Designing a minibinder against a CBS domain protein from Myxococcota

The target is a putative signal transduction protein with CBS domains from Myxococcota, and the sequence used here may be just one domain of it.

Target sequence: MRVQEIMTADPTVLKPEDTLARADEEMMLGDIRHLPVVDRQGLLLGILSHRDVLAAGDGLDLPVSEYMAEDLVTVGPEVAAHEAAYLILRYAIGSVPVVDDDGHLVGIVTQTDFVRAAYGLLGGKVPVDQIELEEREADRV

Starting sequence of the 68-residue binder: SDPEERAAILAVAARDFMERYGARRVTIVLRGPDGEEGVVEYERDDEPWDSLYDRLLDALEELARAAQ

Backbone model:
């Protein structure tokens, strides 16, 4: 399956001049932990996490461009979904922006999207990777 | 279908489970069509997350080979 099949297309975005207060409000209202930051043409500039907002403390009137991450790991929409999952795992990140060949944002794929994909696979019988998660899986409690 | 796809999905789902429940260890039991089992044990603080992917991929490829 491809990234474009599981991603959130046309995600909520920020502009670099938006305030952290606005970002916090958008995250709270949408139940979103990461927001892409784009320019007027939709070119991806960065990504802001709720953790970045919290790190700013009382600086909620500051622009998102001062706190956003700019050294991004991205994928194209035609990339195999497992490659985006590998990047999530390898870099210990929660989301990967999806960009076209020109660097314009077309979506975002998250850890949650893969959990949802796992539900889809478990709903159909799969002979090789049938999983029982209820009593054999962890010493967590 | 593709072991790489399944390993990736399972690894991210296992990470999500461990993060949500605060589990330090997880045991994942994979079952093949003839009742073969692959068992993967993972401990979150001793290994990077991509090692979980590698172990799941190895186990799934072994089960797929045994099914032929």
């Amino acid at each position: 399956m491809r990234v474009q099949e599981i991603m959130t297309a046309d995600p909520t975005v920020l502009k670099p001049e938006d305030t952290l207060a606005r970002a916090d409000e958008e995250m709270m209202l949408g139940d979103i932990r990461h927001l892409p930051v784009v320019d007027r043409q939709g070119l991806l500039l960065g990504i802001l996490s709720h953790r970045d907002v919290l790190a700013a403390g009382d600086g909620l009137d500051l622009p998102v461009s001062e706190y956003m991450a700019e050294d991004l790991v991205t994928v194209g929409p035609e990339v195999a979904a497992h490659e985006a999952a590998y990047l999530i795992l390898r870099y210990a990140i929660g989301s990967v922006p999806v960009v076209d060949d020109d660097g314009h944002l077309v979506g975002i794929v998250t850890q949650t999207d893969f959990v949802r994909a796992a539900y889809g696979l478990l709903g159909g019988k799969v002979p090789v990777d049938q999983i029982e998660l209820e009593e054999r899986e962890a010493d967590r409690v | 279908s593709d072991p790489e796809e399944r390993a990736a999905i399972l690894a991210v789902a296992a990470r999500d489970f461990m993060e949500r429940y605060g589990a330090r260890r997880v045991t994942i039991v994979l079952r093949g069509p003839d009742g073969e089992e692959g068992v993967v044990e993972y401990e979150r603080d001793d290994e990077p997350w991509d090692s979980l992917y590698d172990r799941l991929l190895d186990a799934l490829e072994e089960l797929a080979r045994a099914a032929q």

The site is a largely nonpolar helical surface that includes the target's Ala85, Leu89, Phe114 and Leu121, with polar His82 and Gln111 alongside and a strand running from Gln130 to Glu134. The binder lays its first helix across this surface, while its first strand and second helix make further contacts. All structures and outcomes here are computed predictions, untested by experiment. Each trial is compared with the parent sequence, meaning the best design up to that point.

Trial 1, R15E/V29A, ranks far worse. In the parent sequence, the binder's Arg15, on the first helix, hydrogen bonds to the target's Gln111 and the backbone of Ile88 and Ile93, while its strand residue Val29 rests against the target's Arg136. The variant cannot be placed reliably on the target. Glutamate cannot donate hydrogen bonds to backbone carbonyls, which is a plausible cause, though the two substitutions are not separated.

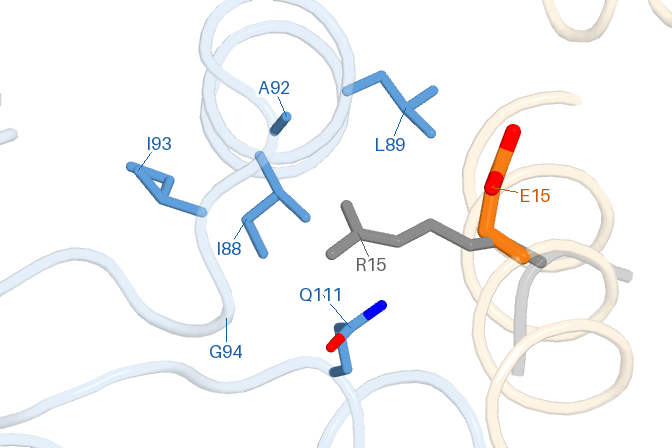
R15E near the target's Ile88, Ile93 and Gln111, with the old side chain in gray, the new one in orange and target residues in blue. These views use one predicted model apiece and draw its polar contacts as dashes; the discussion ignores those that don't recur across predictions.

Trial 2, A64L, leaves predicted binding essentially unchanged. This position on the binder's second helix has no consistent contact with the target as either alanine or leucine, so the extra nonpolar surface apparently goes unused.

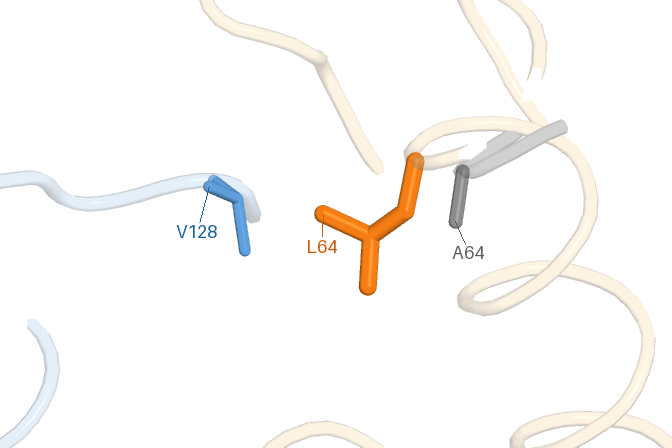
A64L, shown with the target's Val128.

With V12F/A64W in trial 3, predicted binding is greatly reduced. The binder's Val12 sits mid-helix among the target's Ala85, Leu89, Gln111 and Phe114, and the variant has no dependable bound arrangement. An aromatic ring may be too large for that space. Position 64 has already tolerated leucine, which points suspicion at position 12, but tryptophan is bulkier and could contribute.

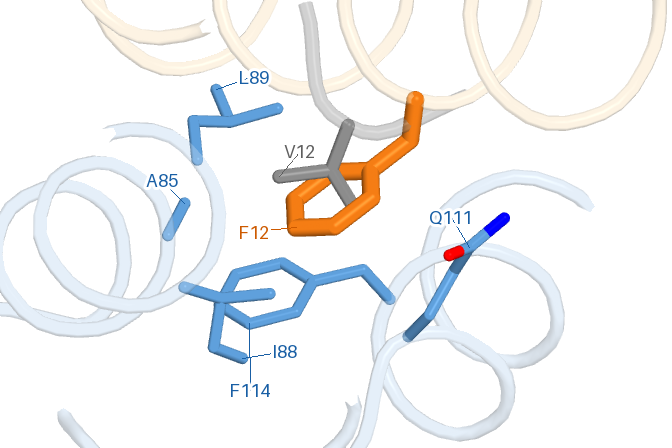
V12F among the target's Ala85, Leu89, Gln111 and Phe114.

Trial 4 tries A8N/V12M and ranks much worse. The binder's Ala8 lies against the target's His82, one helical turn from Val12, and with both replaced the binder's position becomes uncertain. Methionine is nonpolar but longer than valine, and asparagine is larger, more polar and less helix-friendly than alanine. Either could disturb a close fit.

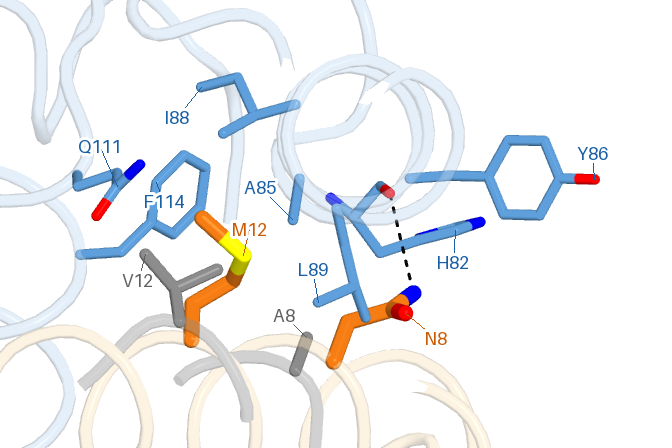
A8N/V12M beside the target's His82, Ala85, Leu89 and Phe114.

G32N, in trial 5, ranks about level with the parent sequence. Gly32 on the binder's first strand makes no lasting target contact, and asparagine only grazes the target's Val128, seemingly too lightly to matter.

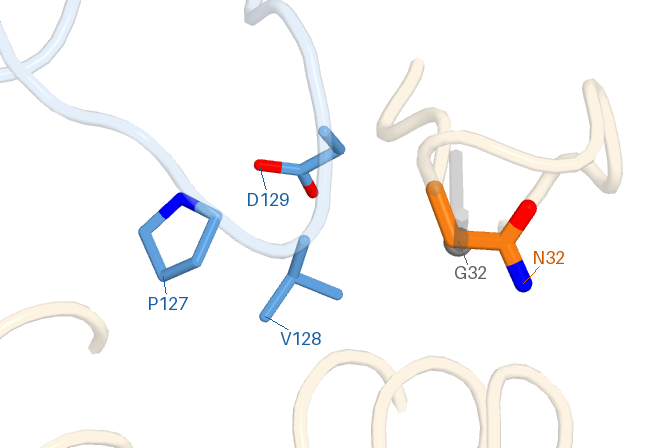
G32N near the target's Pro127, Val128 and Asp129.

Trial 6 is D16E, and predicted binding is more or less unchanged. Asp16 on the binder's first helix hydrogen bonds to the target's Gln111 and lies against Gln111 and Val115. The longer glutamate keeps these contacts, adding a salt bridge to the target's Arg33 and a hydrogen bond to Thr112. Meanwhile, the binder's Glu5 trades the target's Met1 for His82, and the binder's Asp50 stops packing against the target's Tyr86. Gains and losses may simply cancel.

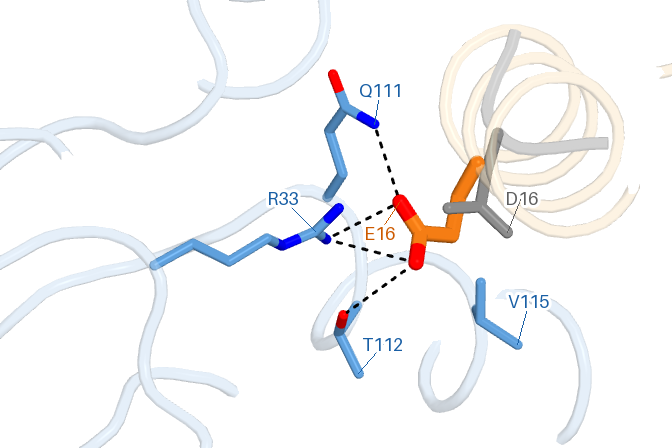
D16E with the target's Arg33, Gln111, Thr112 and Val115.

In trial 7, E4G is predicted to diminish binding. The binder's Glu4, near the start of the first helix, leans on the target's His82, and the glycine variant yields no trustworthy complex. Glycine removes the side chain and makes the backbone more flexible, so a frayed helix end is a reasonable guess.

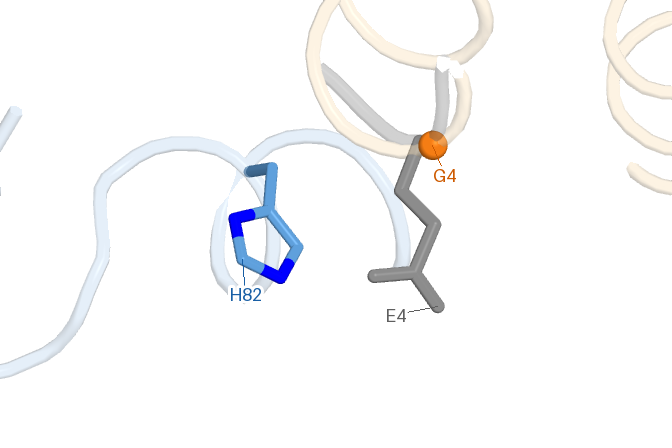
E4G next to the target's His82.

Trial 8, A8L, ranks worse. Where the binder's alanine fits against the target's His82, leucine leaves the binding geometry unresolved. This single substitution suggests that the helix passes too close to the target here to accommodate a large side chain.

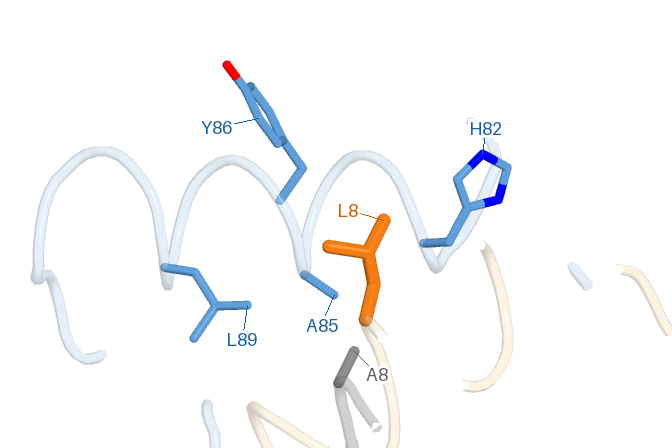
A8L facing the target's His82, Ala85, Tyr86 and Leu89.

R15K, in trial 9, is predicted to boost binding greatly. Like arginine, the binder's new lysine hydrogen bonds to the target's Gln111 and Ile93 backbone and touches Ala92. It gives up the hydrogen bond to the Ile88 backbone but now packs against Ile88 and Gln111. The binder's Trp49 also reaches the target's Ala92, while its Asp50 loses packing with the target's Tyr86. Lysine's slimmer tip probably fits better while still supplying a positively charged donor. R15K is carried into the parent sequence.

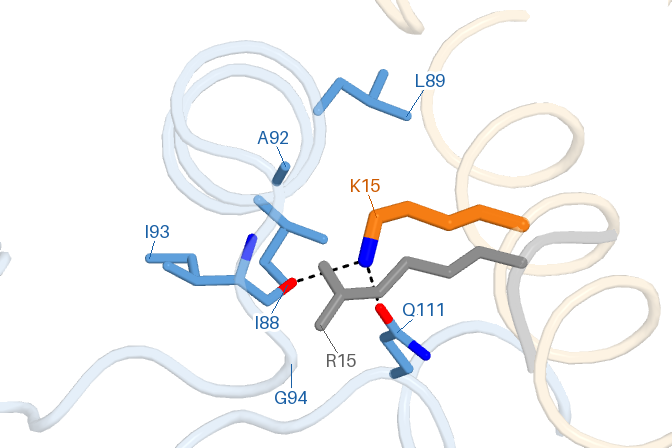
R15K with the target's Ile88, Ala92, Ile93 and Gln111.

For I9L, in trial 10, predicted binding is reduced. Ile9 on the binder's first helix nestles among the target's Met1, Phe114, Ala117, Ala118 and Leu121. Leucine keeps all of these except Ala117, and the binder's Phe17 loses touch with the target's Glu135. Since the two side chains are the same size, the position of the branch likely matters.

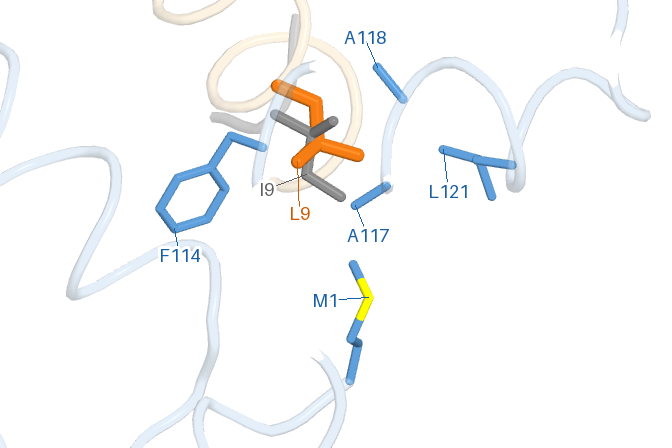
I9L among the target's Met1, Phe114, Ala117, Ala118 and Leu121.

Trial 11 combines Y21R/I28Q and ranks far below the parent sequence. The binder's Tyr21, on the first helix, and Ile28, on the first strand, only brush the target's Ala138 and Glu134 respectively, yet the variant has no reliable placement. Such light contacts do not explain the result. Replacing two hydrophobic residues with polar ones might instead unsettle the binder's own fold.

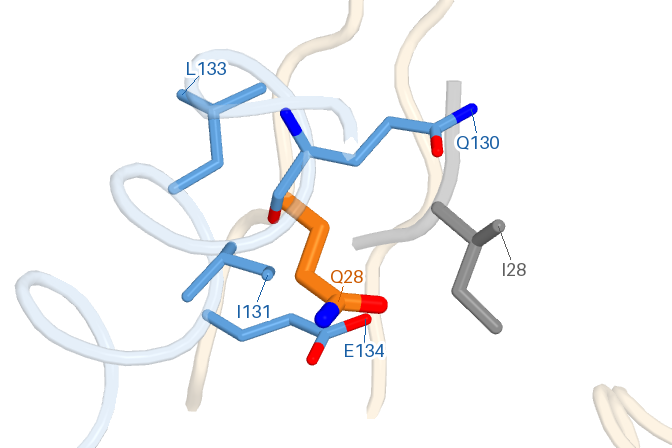
I28Q, with the variant laid onto the earlier design's pose, near the target's Gln130, Ile131, Leu133 and Glu134.

V12R, in trial 12, is predicted to diminish binding sharply. The binder's Val12 is now surrounded by the target's Ala85, Ile88, Leu89, Gln111 and Phe114, and with arginine no convincing complex emerges. A long, charged side chain is a poor match for this mostly nonpolar pocket. Together with the paired phenylalanine and methionine trials, this suggests that the position needs something compact.

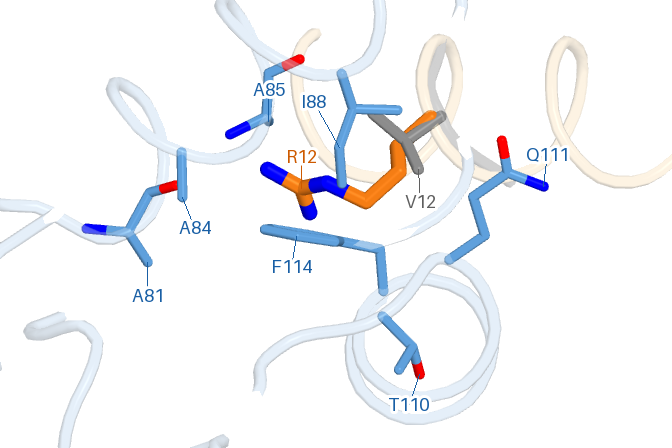
V12R, with the variant laid onto the earlier design's pose, near the target's Ala85, Ile88, Gln111 and Phe114.

Trial 13, A23W, makes little difference to predicted binding. Ala23, in a binder loop, touches the target's Ala138, whereas tryptophan finds no stable partner. The binder's Glu5 and Phe17 also lose packing with the target's Met1 and Glu135 respectively, so these peripheral contacts appear to count for little.

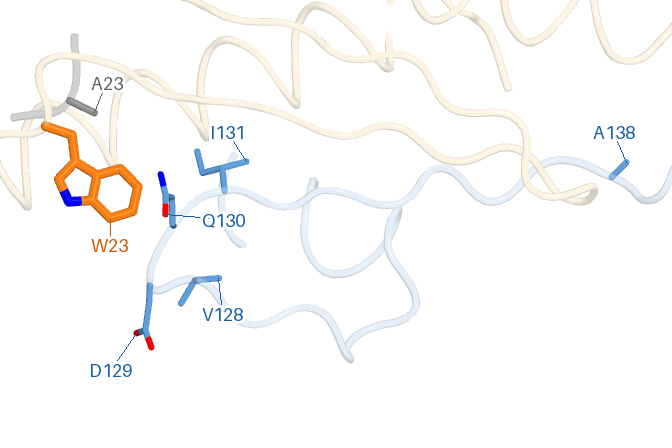
A23W, shown with the target's Val128 to Ile131 and Ala138.

With R6E in trial 14, predicted binding is improved. Arg6 on the binder's first helix rests on the target's Leu121, and glutamate keeps that contact while also reaching Val126. The binder's Leu10 now meets the target's Leu121, and its Phe17 and Val26 meet the target's Leu133, with Phe17 leaving Glu135. No new salt bridge appears, so the benefit may come from closer nonpolar packing, perhaps helped by a negative charge suiting the start of a helix. R6E joins R15K in the parent sequence.

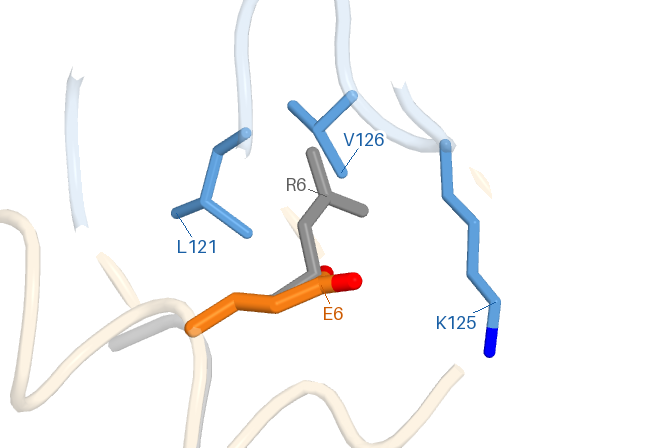
R6E beside the target's Leu121, Lys125 and Val126.

Trial 15, E4K/D50T, ranks better. The binder's position 4 stays marginal, skimming the target's Tyr86 as glutamate and His82 as lysine. On the second helix, the binder's Asp50 only just reaches the target's Leu89 and Arg90, but threonine packs against both and against Tyr86. The binder's Tyr53 gains contact with the target's Leu89 too. Threonine's methyl group and lack of charge plausibly suit this patch, although neither substitution is tried alone. Both enter the parent sequence.

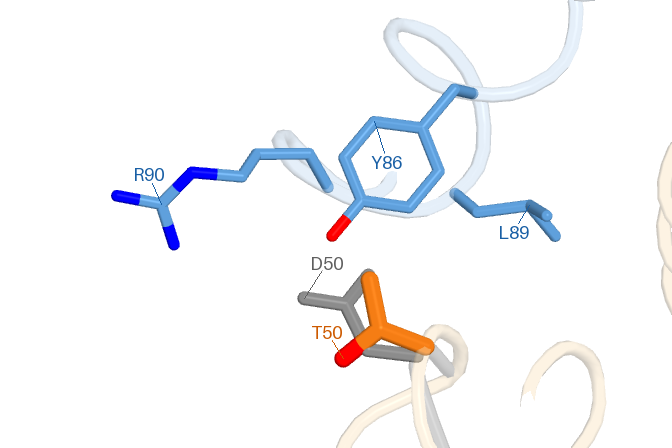
D50T against the target's Tyr86, Leu89 and Arg90.

In trial 16, E5F/L60A is predicted to reduce binding substantially. Glu5 on the binder's first helix hydrogen bonds to the backbone of the target's Met1 and packs against Met1 and His82. Phenylalanine touches Met1 and Ala81 but cannot form that bond. The binder's Arg25 and Arg31 also let go of the target's Arg136 and Gln130 respectively. Position 60, on the second helix, has no regular target contact either way, but shrinking leucine could loosen the binder's core, so the cause remains open.

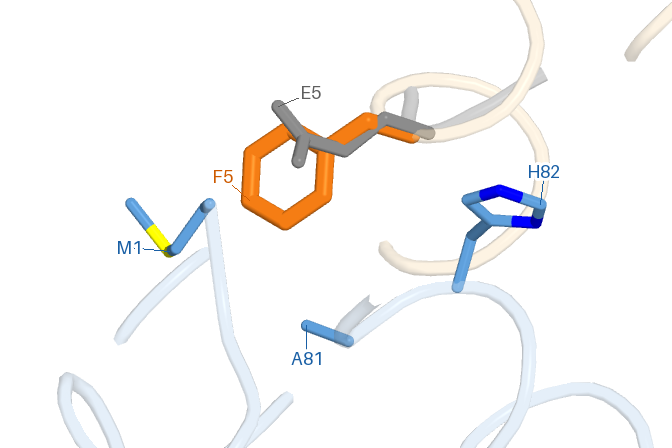
E5F near the target's Met1, Ala81 and His82.

K15L/G22K, in trial 17, ranks far worse. Leucine at binder position 15 keeps only packing with the target's Gln111, losing lysine's hydrogen bonds and its contacts with Ile88 and Ala92. In the binder's loop, Gly22 has no settled contact, and lysine merely skims the target's Glu135. Elsewhere, the binder's Phe17, Ile28 and Val29 gain packing, while its Arg25 and Arg31 lose their contacts. The missing donor at position 15 is a likely cause, though replacing a loop glycine may also cost something.

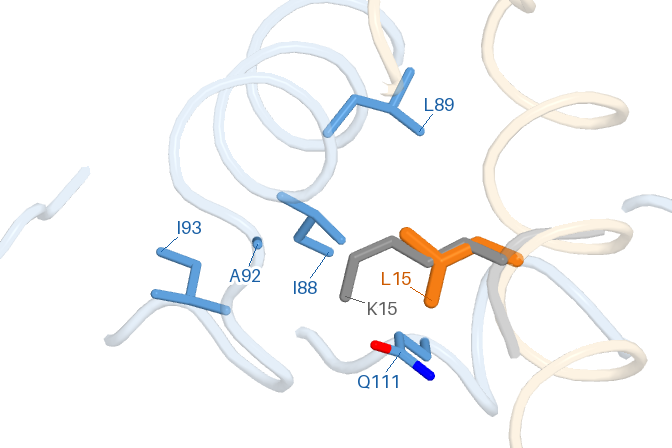
K15L with the target's Ile88, Ala92, Ile93 and Gln111.

The best design overall is the one from trial 15, carrying E4K/R6E/R15K/D50T. It ranks far better than the start, and its interface is predicted with confidence.

Final sequence: SDPKEEAAILAVAAKDFMERYGARRVTIVLRGPDGEEGVVEYERDDEPWTSLYDRLLDALEELARAAQ

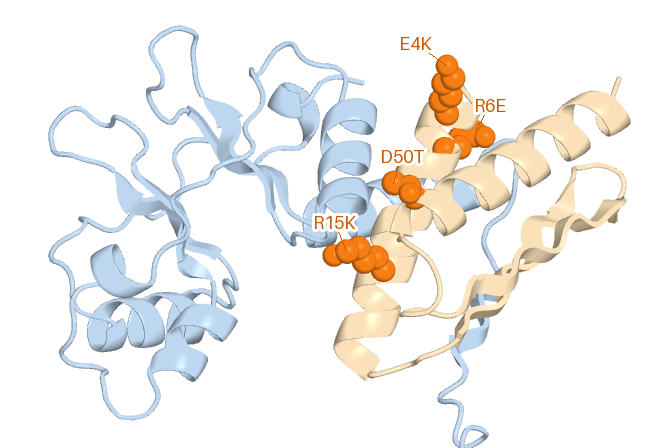
The final complex, with the target in pale blue, the binder in pale orange and side chains that differ from the start as orange spheres.

Against this target, the predictions favor a closely fitted first helix, with small alanine at binder position 8, isoleucine at 9 and compact valine at 12. These cover the target's His82 and the nonpolar surface around Ala85, Leu89, Phe114 and Ala117. Lysine at binder position 15 gives the clearest predicted gain, combining packing with hydrogen bonds to the target's Gln111 and Ile93 backbone. At binder position 16 either acidic residue serves, and in the final design Asp16 itself forms a salt bridge with the target's Arg33.

Around that core, the predictions favor glutamate at binder position 6, by the target's Leu121, and threonine at 50, by the target's Tyr86 and Leu89, the latter supported only in combination with Lys4. They argue against glycine at binder position 4, larger side chains at 8 or 12, and leucine at 9. Paired trials also suggest keeping the positive donor at 15, along with the binder's Glu5, Tyr21, Ile28 and Leu60. Adding bulk at binder positions 23, 32 or 64 brings no predicted benefit.